# Side-chain substitutions in a nanobody against a Collinsella multidrug transporter

The starting design was a nanobody (VHH) modelled against a multidrug transporter from Collinsella, whose sequence here may represent only one domain. All structures and binding outcomes below were computed, and none was measured in an experiment.

Target: MRDVAESDWKLFKKMLPQWQERYMEKLIGRYVEMLNGDSEASSRFWALEERINRDKLSSGVLVNDLRRSTMHREIANLLIDSVITLDDLDGFTEDIKSYAQHWTGQ

Starting design: EVQLVESGGGVVQPGGSLRLSCAASGFTDSDNIMYWYRQAAGIERELIAAIKASGRTGYVDSVKGRFTISRDNSENTMYLQMNSLRAEDTGLYYCATVEKTSPGSFKEYWGQGTLVTVSS

This is the structural model for those sequences.
């Protein structure tokens, strides 16, 4: 794996918690909508439990590879999960922006 | 012990198709992200596709629309369907995954690679 610039690594460590908080705010909003839905209470309870178990594995909630050598792959994971967009990388070097431009999430 | 074994590589003409498989064994946790990497001669191994346990996928632009990654969690097997193959797709294809070990730690596992040659 190519080394990332020290500035990119320091910025990444600073920004990642902020991106994750932003993402988790969106999740909380969706859980509130689920709980206020019209289905039976038991259905909503178990749907929430299942949803939380899936969401806690997202790169927006759980950090798997927080190392300088794995930063490129973690950026790919964040893009795949729609935790970040290319605009979120504005302060990074062209190496990081170019890498990220080649990824699209589905 | 975690082991990854790729198969399905071969020689095809431009425009052809191949399906790669990656059989995984030895995992205690099925939540791992699985990856396909490609290495052409003389260049660094590059990540081209990823699939999460949830089924969520991602691709680099150069393969998007032509390659499809999928996984069968019951068989612990990942696939890469490669269509509309081009000469530049020639290379050694690796599957990889990351397993969480202790707090804040992970271990990478790699297959041996399977060779794909696209030539007219």
């Amino acid at each position: 794996m190519r080394d990332v610039a020290e500035s990119d690594w320091k910025l990444f460590k600073k920004m990642l918690p902020q991106w994750q908080e932003r993402y988790m705010e969106k999740l909380i909003g969706r859980y509130v909508e689920m709980l206020n839905g019209d289905s039976e209470a038991s259905s909503r309870f178990w749907a929430l439990e299942e949803r939380i178990n899936r969401d806690k594995l997202s790169s927006g909630v759980l950090v798997n590879d927080l190392r300088r050598s794995t930063m490129h792959r973690e950026i790919a994971n964040l893009l795949i999960d729609s935790v970040i967009t290319l605009d979120d990388l504005d302060g990074f070097t062209e190496d990081i922006k170019s890498y990220a431009q080649h990824w699209t999430g589905q | 012990e975690v082991q990854l074994v790729e198969s399905g590589g071969g020689v095809v003409q431009p425009g052809g198709s191949l399906r790669l498989s990656c059989a995984a064994s030895g995992f205690t946790d099925s939540d791992n992200i699985m990856y396909w990497y490609r290495q052409a001669a003389g260049i660094e191994r590059e990540l081209i596709a990823a699939i999460k346990a949830s089924g969520r996928t991602g691709y680099v632009d150069s393969v998007k629309g032509r390659f499809t990654i999928s996984r069968d969690n019951s068989e612990n097997t990942m696939y890469l369907q490669m269509n509309s193959l081009r000469a530049e797709d020639t290379g050694l294809y690796y599957c990889a995954t990351v397993e969480k070990t202790s707090p804040g730690s992970f271990k990478e596992y790699w297959g041996q690679g399977t060779l794909v040659t696209v030539s007219s």

Numbering is sequential along each chain and follows no antibody scheme.

The nanobody sat against the target with all three CDR loops and part of its framework. Binder Y35 lay against target R73 and hydrogen-bonded to target N77, while binder Y37 and E108 met R73 with a hydrogen bond and a salt bridge, respectively. In CDR2, K52 and R56 rested on target I80 and formed salt bridges with target D81. Framework residues L47, V60 and D61 covered target H102 and W103. Elsewhere, binder D31 touched target L57, and binder K100 and F106 reached the target loop carrying L62, D65 and R67.

## Round 1: D31->Y and R56->W

Combining D31->Y in CDR1 with R56->W in CDR2 was strongly disfavored by the calculation. D31 had touched target L57, and R56 had supplemented its salt bridge with hydrogen bonds to target S82 and the I80 backbone. Tryptophan lacks arginine's charge and flexibility, but the variant could not be placed reliably, so the cause remained uncertain. The starting sequence stayed as the working design.

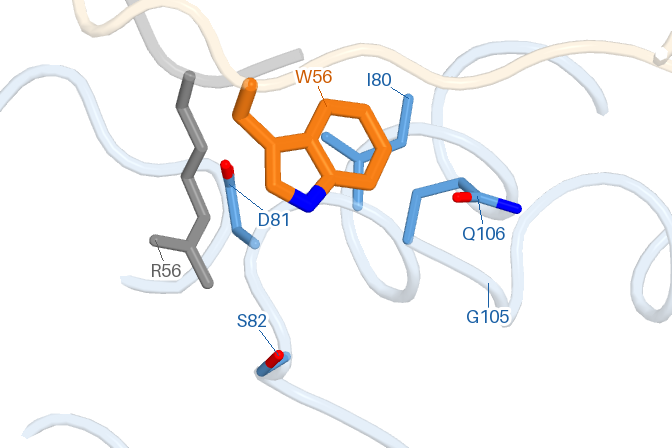
R56->W near target I80, D81 and S82, with the old side chain gray, the new one orange and target residues blue. Throughout, dashed lines are the polar contacts of just the one model drawn; the text counts only contacts that most of the models share.

## Round 2: K52->T and P103->S

The substitutions K52->T in CDR2 and P103->S in CDR3 were predicted to strengthen binding. Threonine kept the contact with target I80 but gave up the salt bridge to D81, and binder A53 gained a contact with target L57. Position 103 had no consistent partner before or after. A shorter residue at 52 may have let CDR2 settle closer, although removing the proline could also have helped. Both substitutions were carried forward.

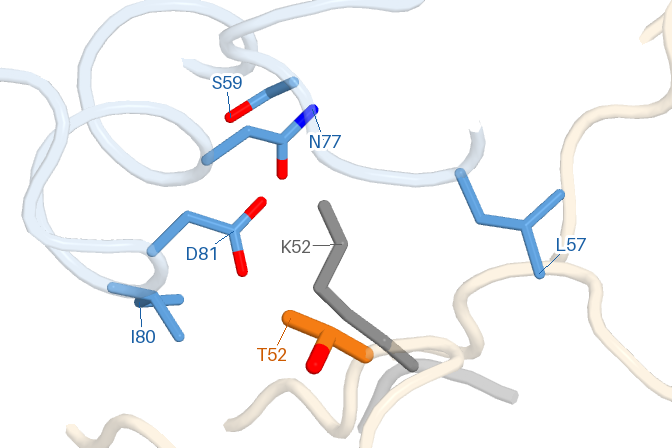
K52->T beside target L57, N77, I80 and D81.

## Round 3: D31->L and R56->F

The calculation disfavored D31->L together with R56->F. Leucine only grazed target L57, against which aspartate had rested. Phenylalanine stayed on target I80 but lost arginine's contact with D81 and its hydrogen bond to S82, while binder I33 gained a contact with target N77. A nonpolar ring may suit this partly polar patch poorly, though either substitution could have been responsible. Neither was kept.

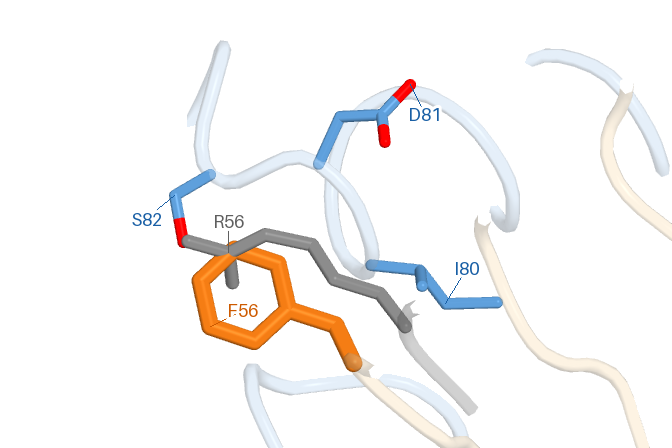
R56->F with target I80, D81 and S82.

## Round 4: I33->P and G58->P

Introducing I33->P in CDR1 and G58->P in CDR2 was predicted to weaken binding greatly. I33 had lightly touched target N77, and G58 had brushed target I80 and W103. No dependable complex emerged for the variant. Proline restricts the backbone and removes an amide hydrogen, so either substitution may have distorted the binding face. The working design was unchanged.

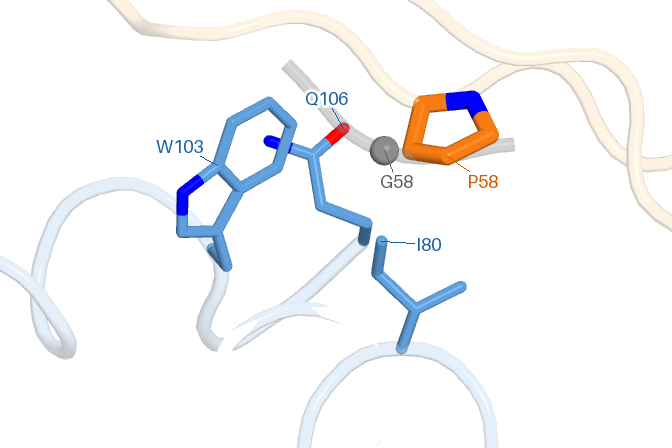
G58->P near target I80, W103 and Q106.

## Round 5: T52->N and S54->A

The CDR2 pair T52->N and S54->A was disfavored by the calculation. Asparagine retained the contact with target I80 and added a hydrogen bond to D81. However, position 54 lost its faint contact with target D81, and binder A53 came away from target L57. The added bond apparently did not compensate for a poorer fit of the loop, and the pair was dropped.

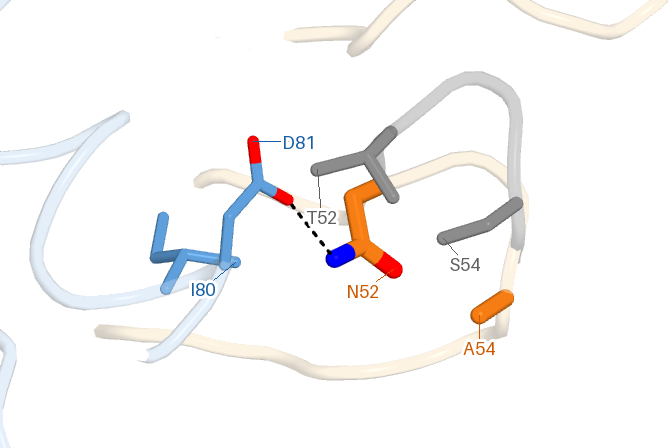
T52->N and S54->A beside target I80 and D81.

## Round 6: G58->I and F106->N

Predicted binding weakened sharply with G58->I and F106->N. The CDR3 ring of F106 had lain on target V63, N64 and D65, while G58 sat close to target I80 and W103. The variant had no trustworthy placement. Crowding at 58 and loss of aromatic surface at 106 were both plausible causes, and neither substitution was retained.

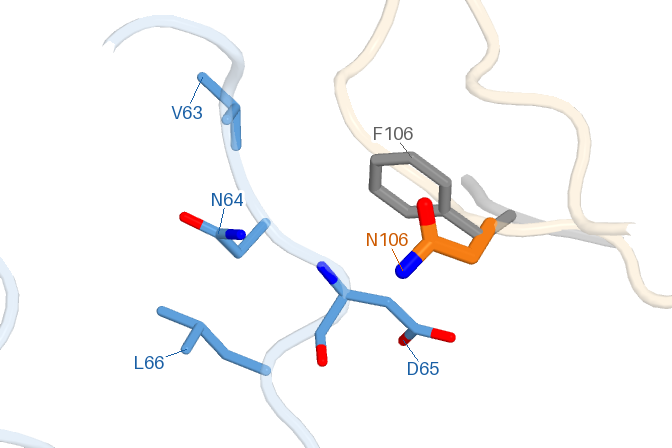
F106->N overlaid on the earlier design's pose, with target V63, N64, D65 and L66.

## Round 7: E99->A and F106->Y

The CDR3 pair E99->A and F106->Y was favored by the calculation. The ring at 106 exchanged contacts with target V63, N64 and D65 for contacts with L62 and N64. Tyrosine preserves an aromatic face and adds a hydroxyl, which may suit this partly polar loop. Position 99 made no lasting contact in either form, although removing its charge could have mattered indirectly. Both substitutions joined the working design.

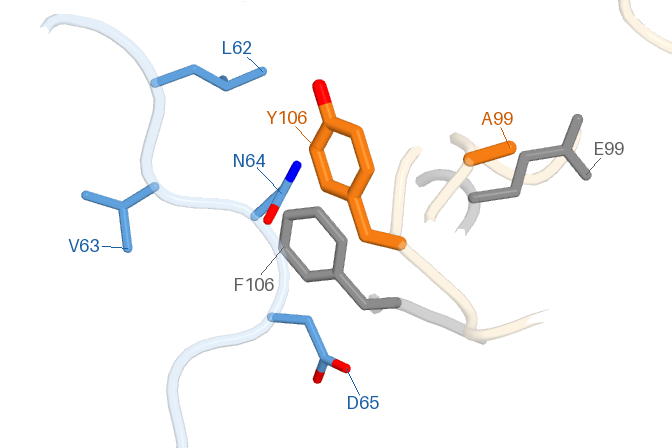
F106->Y and E99->A with target L62, V63, N64 and D65.

## Round 8: Y35->Q and T57->F

Together, Y35->Q in CDR1 and T57->F in CDR2 were heavily disfavored by the calculation. Y35 had lain against target R73 and N77 and hydrogen-bonded to the latter, whereas T57 only skimmed target I80 and Q106. The variant's position was too uncertain to assign contacts. Glutamine can form hydrogen bonds but lacks a broad ring, a possible explanation alongside the added bulk at 57. The pair was set aside.

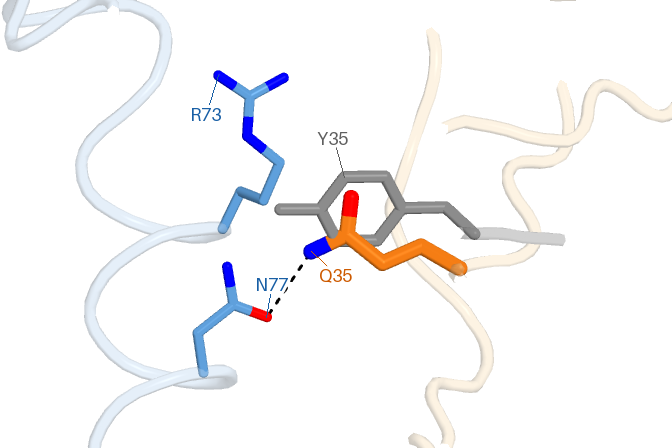
Y35->Q beside target R73 and N77.

## Round 9: T52->Y and G58->W

With T52->Y and G58->W, binding was predicted to be much weaker. In the working design, T52 touched target D81, and G58 lay at the edge of target I80, W103 and Q106. Two large rings may have left CDR2 too little room, although no reliable complex was available to show this. The working design stood.

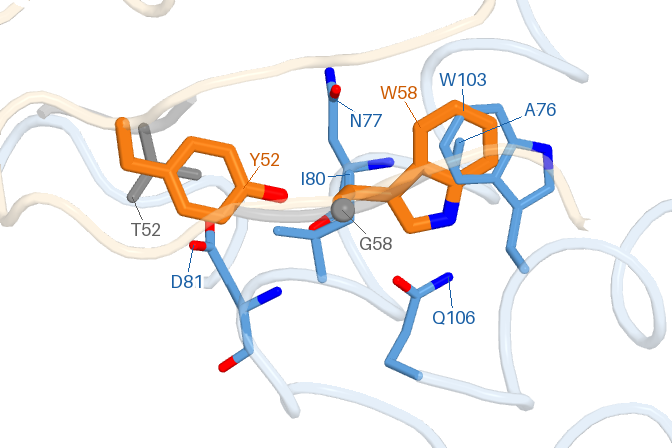
T52->Y and G58->W overlaid on the earlier design's pose, near target I80, D81, W103 and Q106.

## Round 10: T101->S and S105->R

Making T101->S and S105->R left predicted binding essentially unchanged. Neither CDR3 position engaged the target consistently before or after, which probably explained why even an added charge was tolerated. The substitutions were not carried forward.

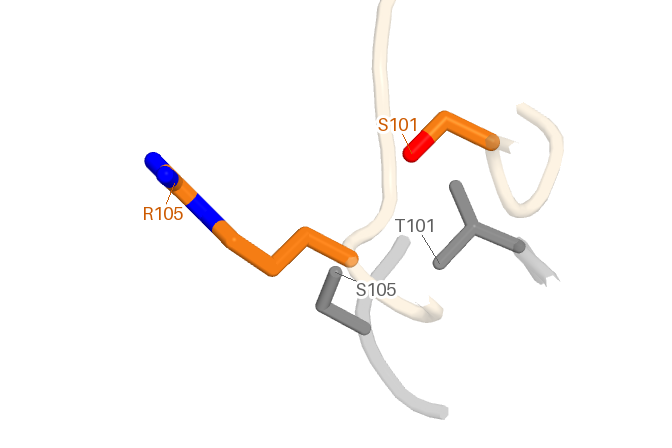
S105->R and T101->S, with no target residue near enough to be drawn.

## Round 11: A53->T and G58->A

The CDR2 substitutions A53->T and G58->A were strongly disfavored by the calculation. A53 had rested on target L57, G58 had lightly met target I80, W103 and Q106, and the variant could not be positioned with confidence. Proline, isoleucine, tryptophan and alanine at 58 had now all accompanied large losses. This suggested a need for glycine's size or backbone freedom, though each had come with a second substitution. Neither change was kept.

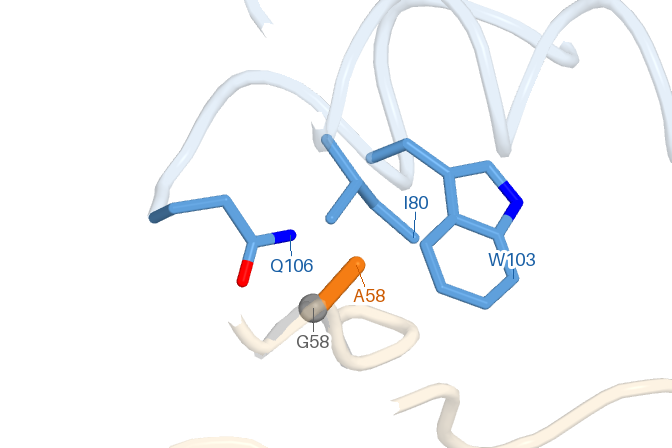
G58->A overlaid on the earlier design's pose, with target I80, W103 and Q106.

## Round 12: A53->Y and Y59->W

Pairing A53->Y with Y59->W in CDR2 was predicted to weaken binding. Y59 had only brushed target H102, W103 and Q106, whereas W59 rested on Q106 and formed a backbone-to-backbone hydrogen bond with target T104. Binder E44 also bonded to the backbone of target R2, and binder L47 and E108 pressed against target R73. Position 53, however, lost its contact with target L57. That loss may have outweighed the gains, but the contacts did not clearly explain the result. The pair was discarded.

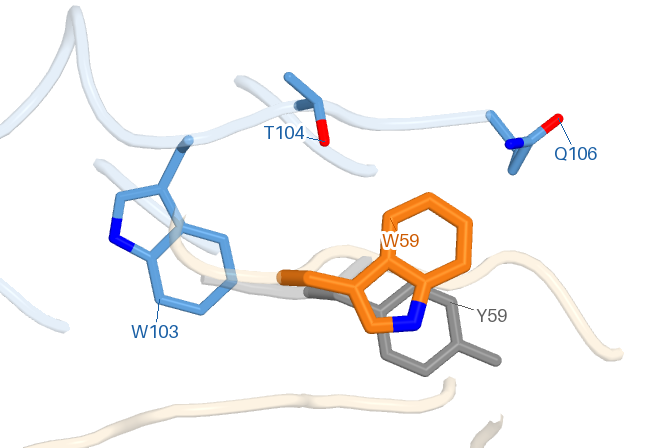
Y59->W near target W103, T104 and Q106.

## Round 13: D31->R and S54->A

The calculation was indifferent to D31->R with S54->A. D31 had grazed target L57, and arginine extended that light contact to target E50, N53 and R54. Alanine loosened the contact that binder S54 had made with target R54, while binder E108 settled against target R73. These modest changes may have balanced out, and the working design was retained.

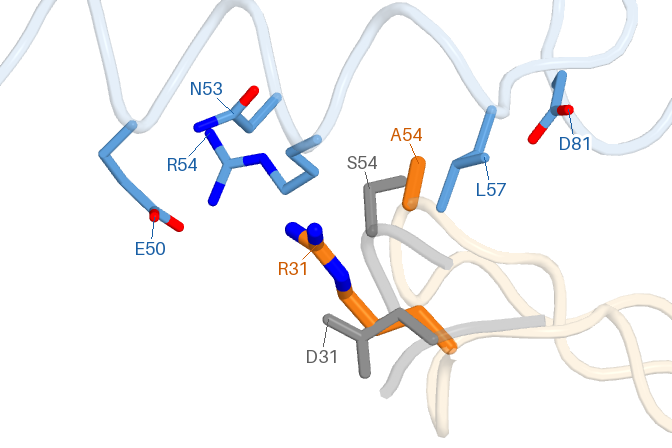
D31->R and S54->A with target E50, N53, R54, L57 and D81.

## Round 14: D29->I, I33->T and T101->D

Combining D29->I and I33->T in CDR1 with T101->D in CDR3 was predicted to strengthen binding. The contacts offered no explanation. Positions 29 and 101 had no regular partner in either form, position 33 still only grazed target N77, and binder D61 lost its backbone hydrogen bond with target H102. An effect on loop shape was possible, and all three substitutions entered the working design.

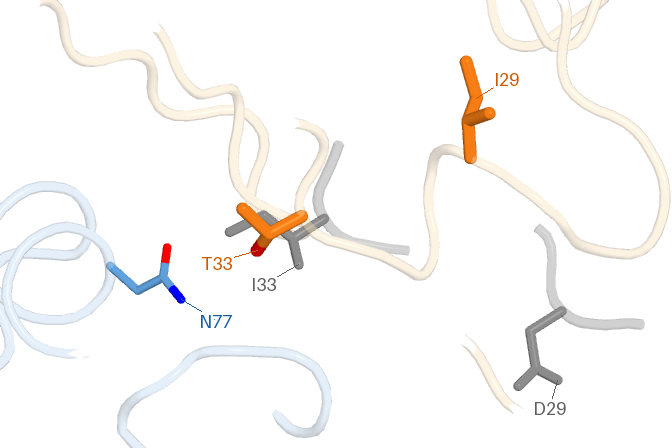
I33->T and D29->I with target N77.

## Round 15: Y35->A, Y59->A and E108->L

The set Y35->A, Y59->A and E108->L was severely disfavored by the calculation. Y35 had engaged target R73 and N77, the Y59 backbone had bonded to target Q106, and E108 in CDR3 had formed salt bridges with target R67 and R73 despite lying near target D65. No credible binding geometry remained. Removing two rings and a complementary charge probably stripped away too much, although their separate costs were unknown. None of the substitutions was kept.

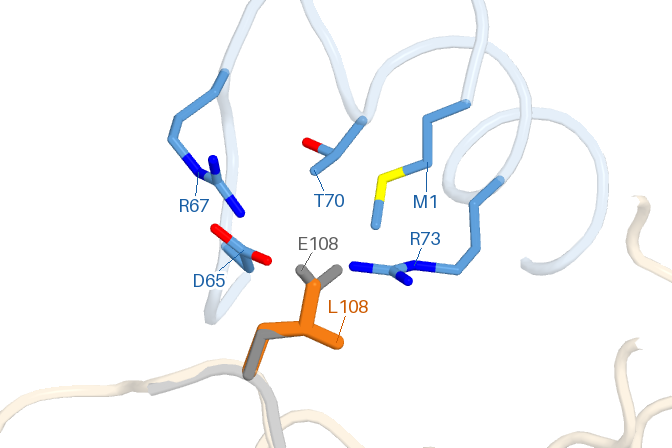
E108->L overlaid on the earlier design's pose, near target D65, R67, T70 and R73.

## Round 16: R56->D, T57->I and V98->L

Predicted binding held about level after R56->D, T57->I and V98->L. Aspartate still lay against target I80 and D81, despite sharing D81's charge, so a positive charge at 56 appeared dispensable here. Position 57 stayed peripheral, and position 98 in CDR3 kept target D65 but lost N64. Binder S54 reached target S58 and binder D61 regained its backbone bond with target H102, while binder D31 and Y59 lost their respective links to target L57 and Q106. The exchanges may have cancelled, and the working design stayed as it was.

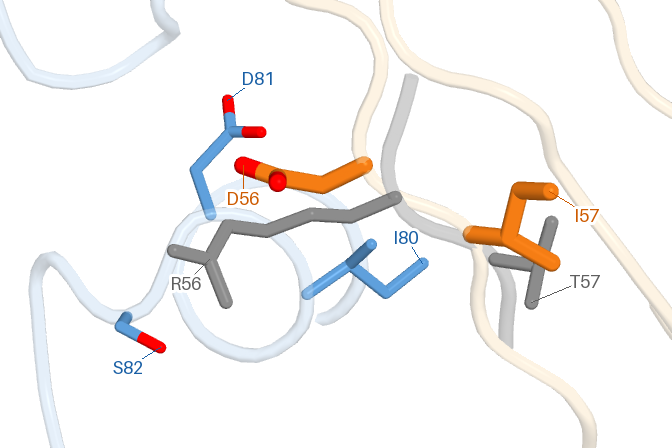
R56->D and T57->I beside target I80, D81 and S82.

## Round 17: Y35->F and Y106->R

The substitutions Y35->F and Y106->R were predicted to weaken binding greatly. Phenylalanine stayed on target R73 but lost both the packing and the hydrogen bond with N77, which binder T33 now touched. Arginine replaced the ring contact on target N64 with a hydrogen bond. Binder V98 left target N64 and D65, and binder E108 no longer lay close to D65. The missing hydroxyl at 35 and the missing ring at 106 could each have contributed, and neither substitution was adopted.

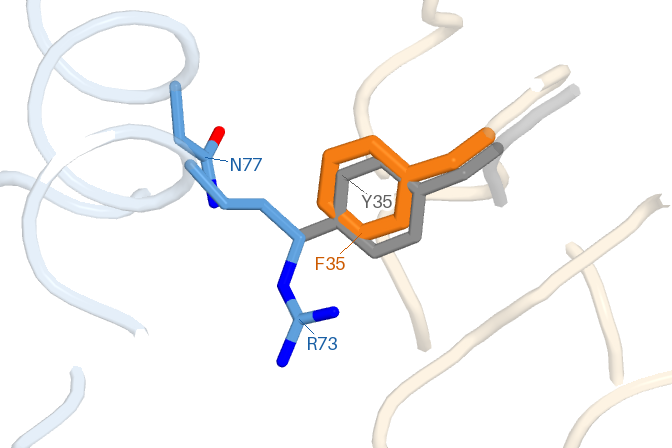
Y35->F with target R73 and N77.

## The final design and what the target favors

The best design was that of round 14, carrying D29->I, I33->T, K52->T, E99->A, T101->D, P103->S and F106->Y. The calculation favored it far above the start and modelled its interface with confidence.

Final design: EVQLVESGGGVVQPGGSLRLSCAASGFTISDNTMYWYRQAAGIERELIAAITASGRTGYVDSVKGRFTISRDNSENTMYLQMNSLRAEDTGLYYCATVAKDSSGSYKEYWGQGTLVTVSS

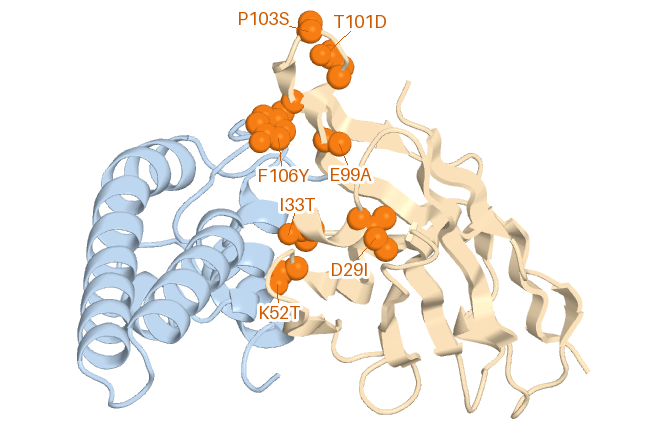
The whole final complex, with the target pale blue, the binder pale orange and side chains that differ from the start as orange spheres.

The predictions favored a binder that met target R73 and N77 with both packing and polar bonds. Binder Y35 supplied a ring and a hydroxyl, Y37 a further hydrogen bond, and E108 a negative charge for target R67 and R73. Framework L47, V60, D61 and K64 covered target H102 and W103, although these positions, like Y37, were never varied.

Near target L57, I80 and D81, the calculation preferred compact CDR2 residues: threonine at 52, alanine at 53 and glycine at 58. Against the target loop around N64, it preferred an aromatic residue at binder position 106, with tyrosine in the best design. Changes of charge were tolerated at binder positions 31, 56, 101 and 105.

The predictions argued against replacing binder Y35 or G58, enlarging 52 or 53, putting an aromatic ring at 56, or removing the ring at 106 or the charge at 108. Because every substitution was tested alongside others, these preferences remained inferences from the pattern across variants.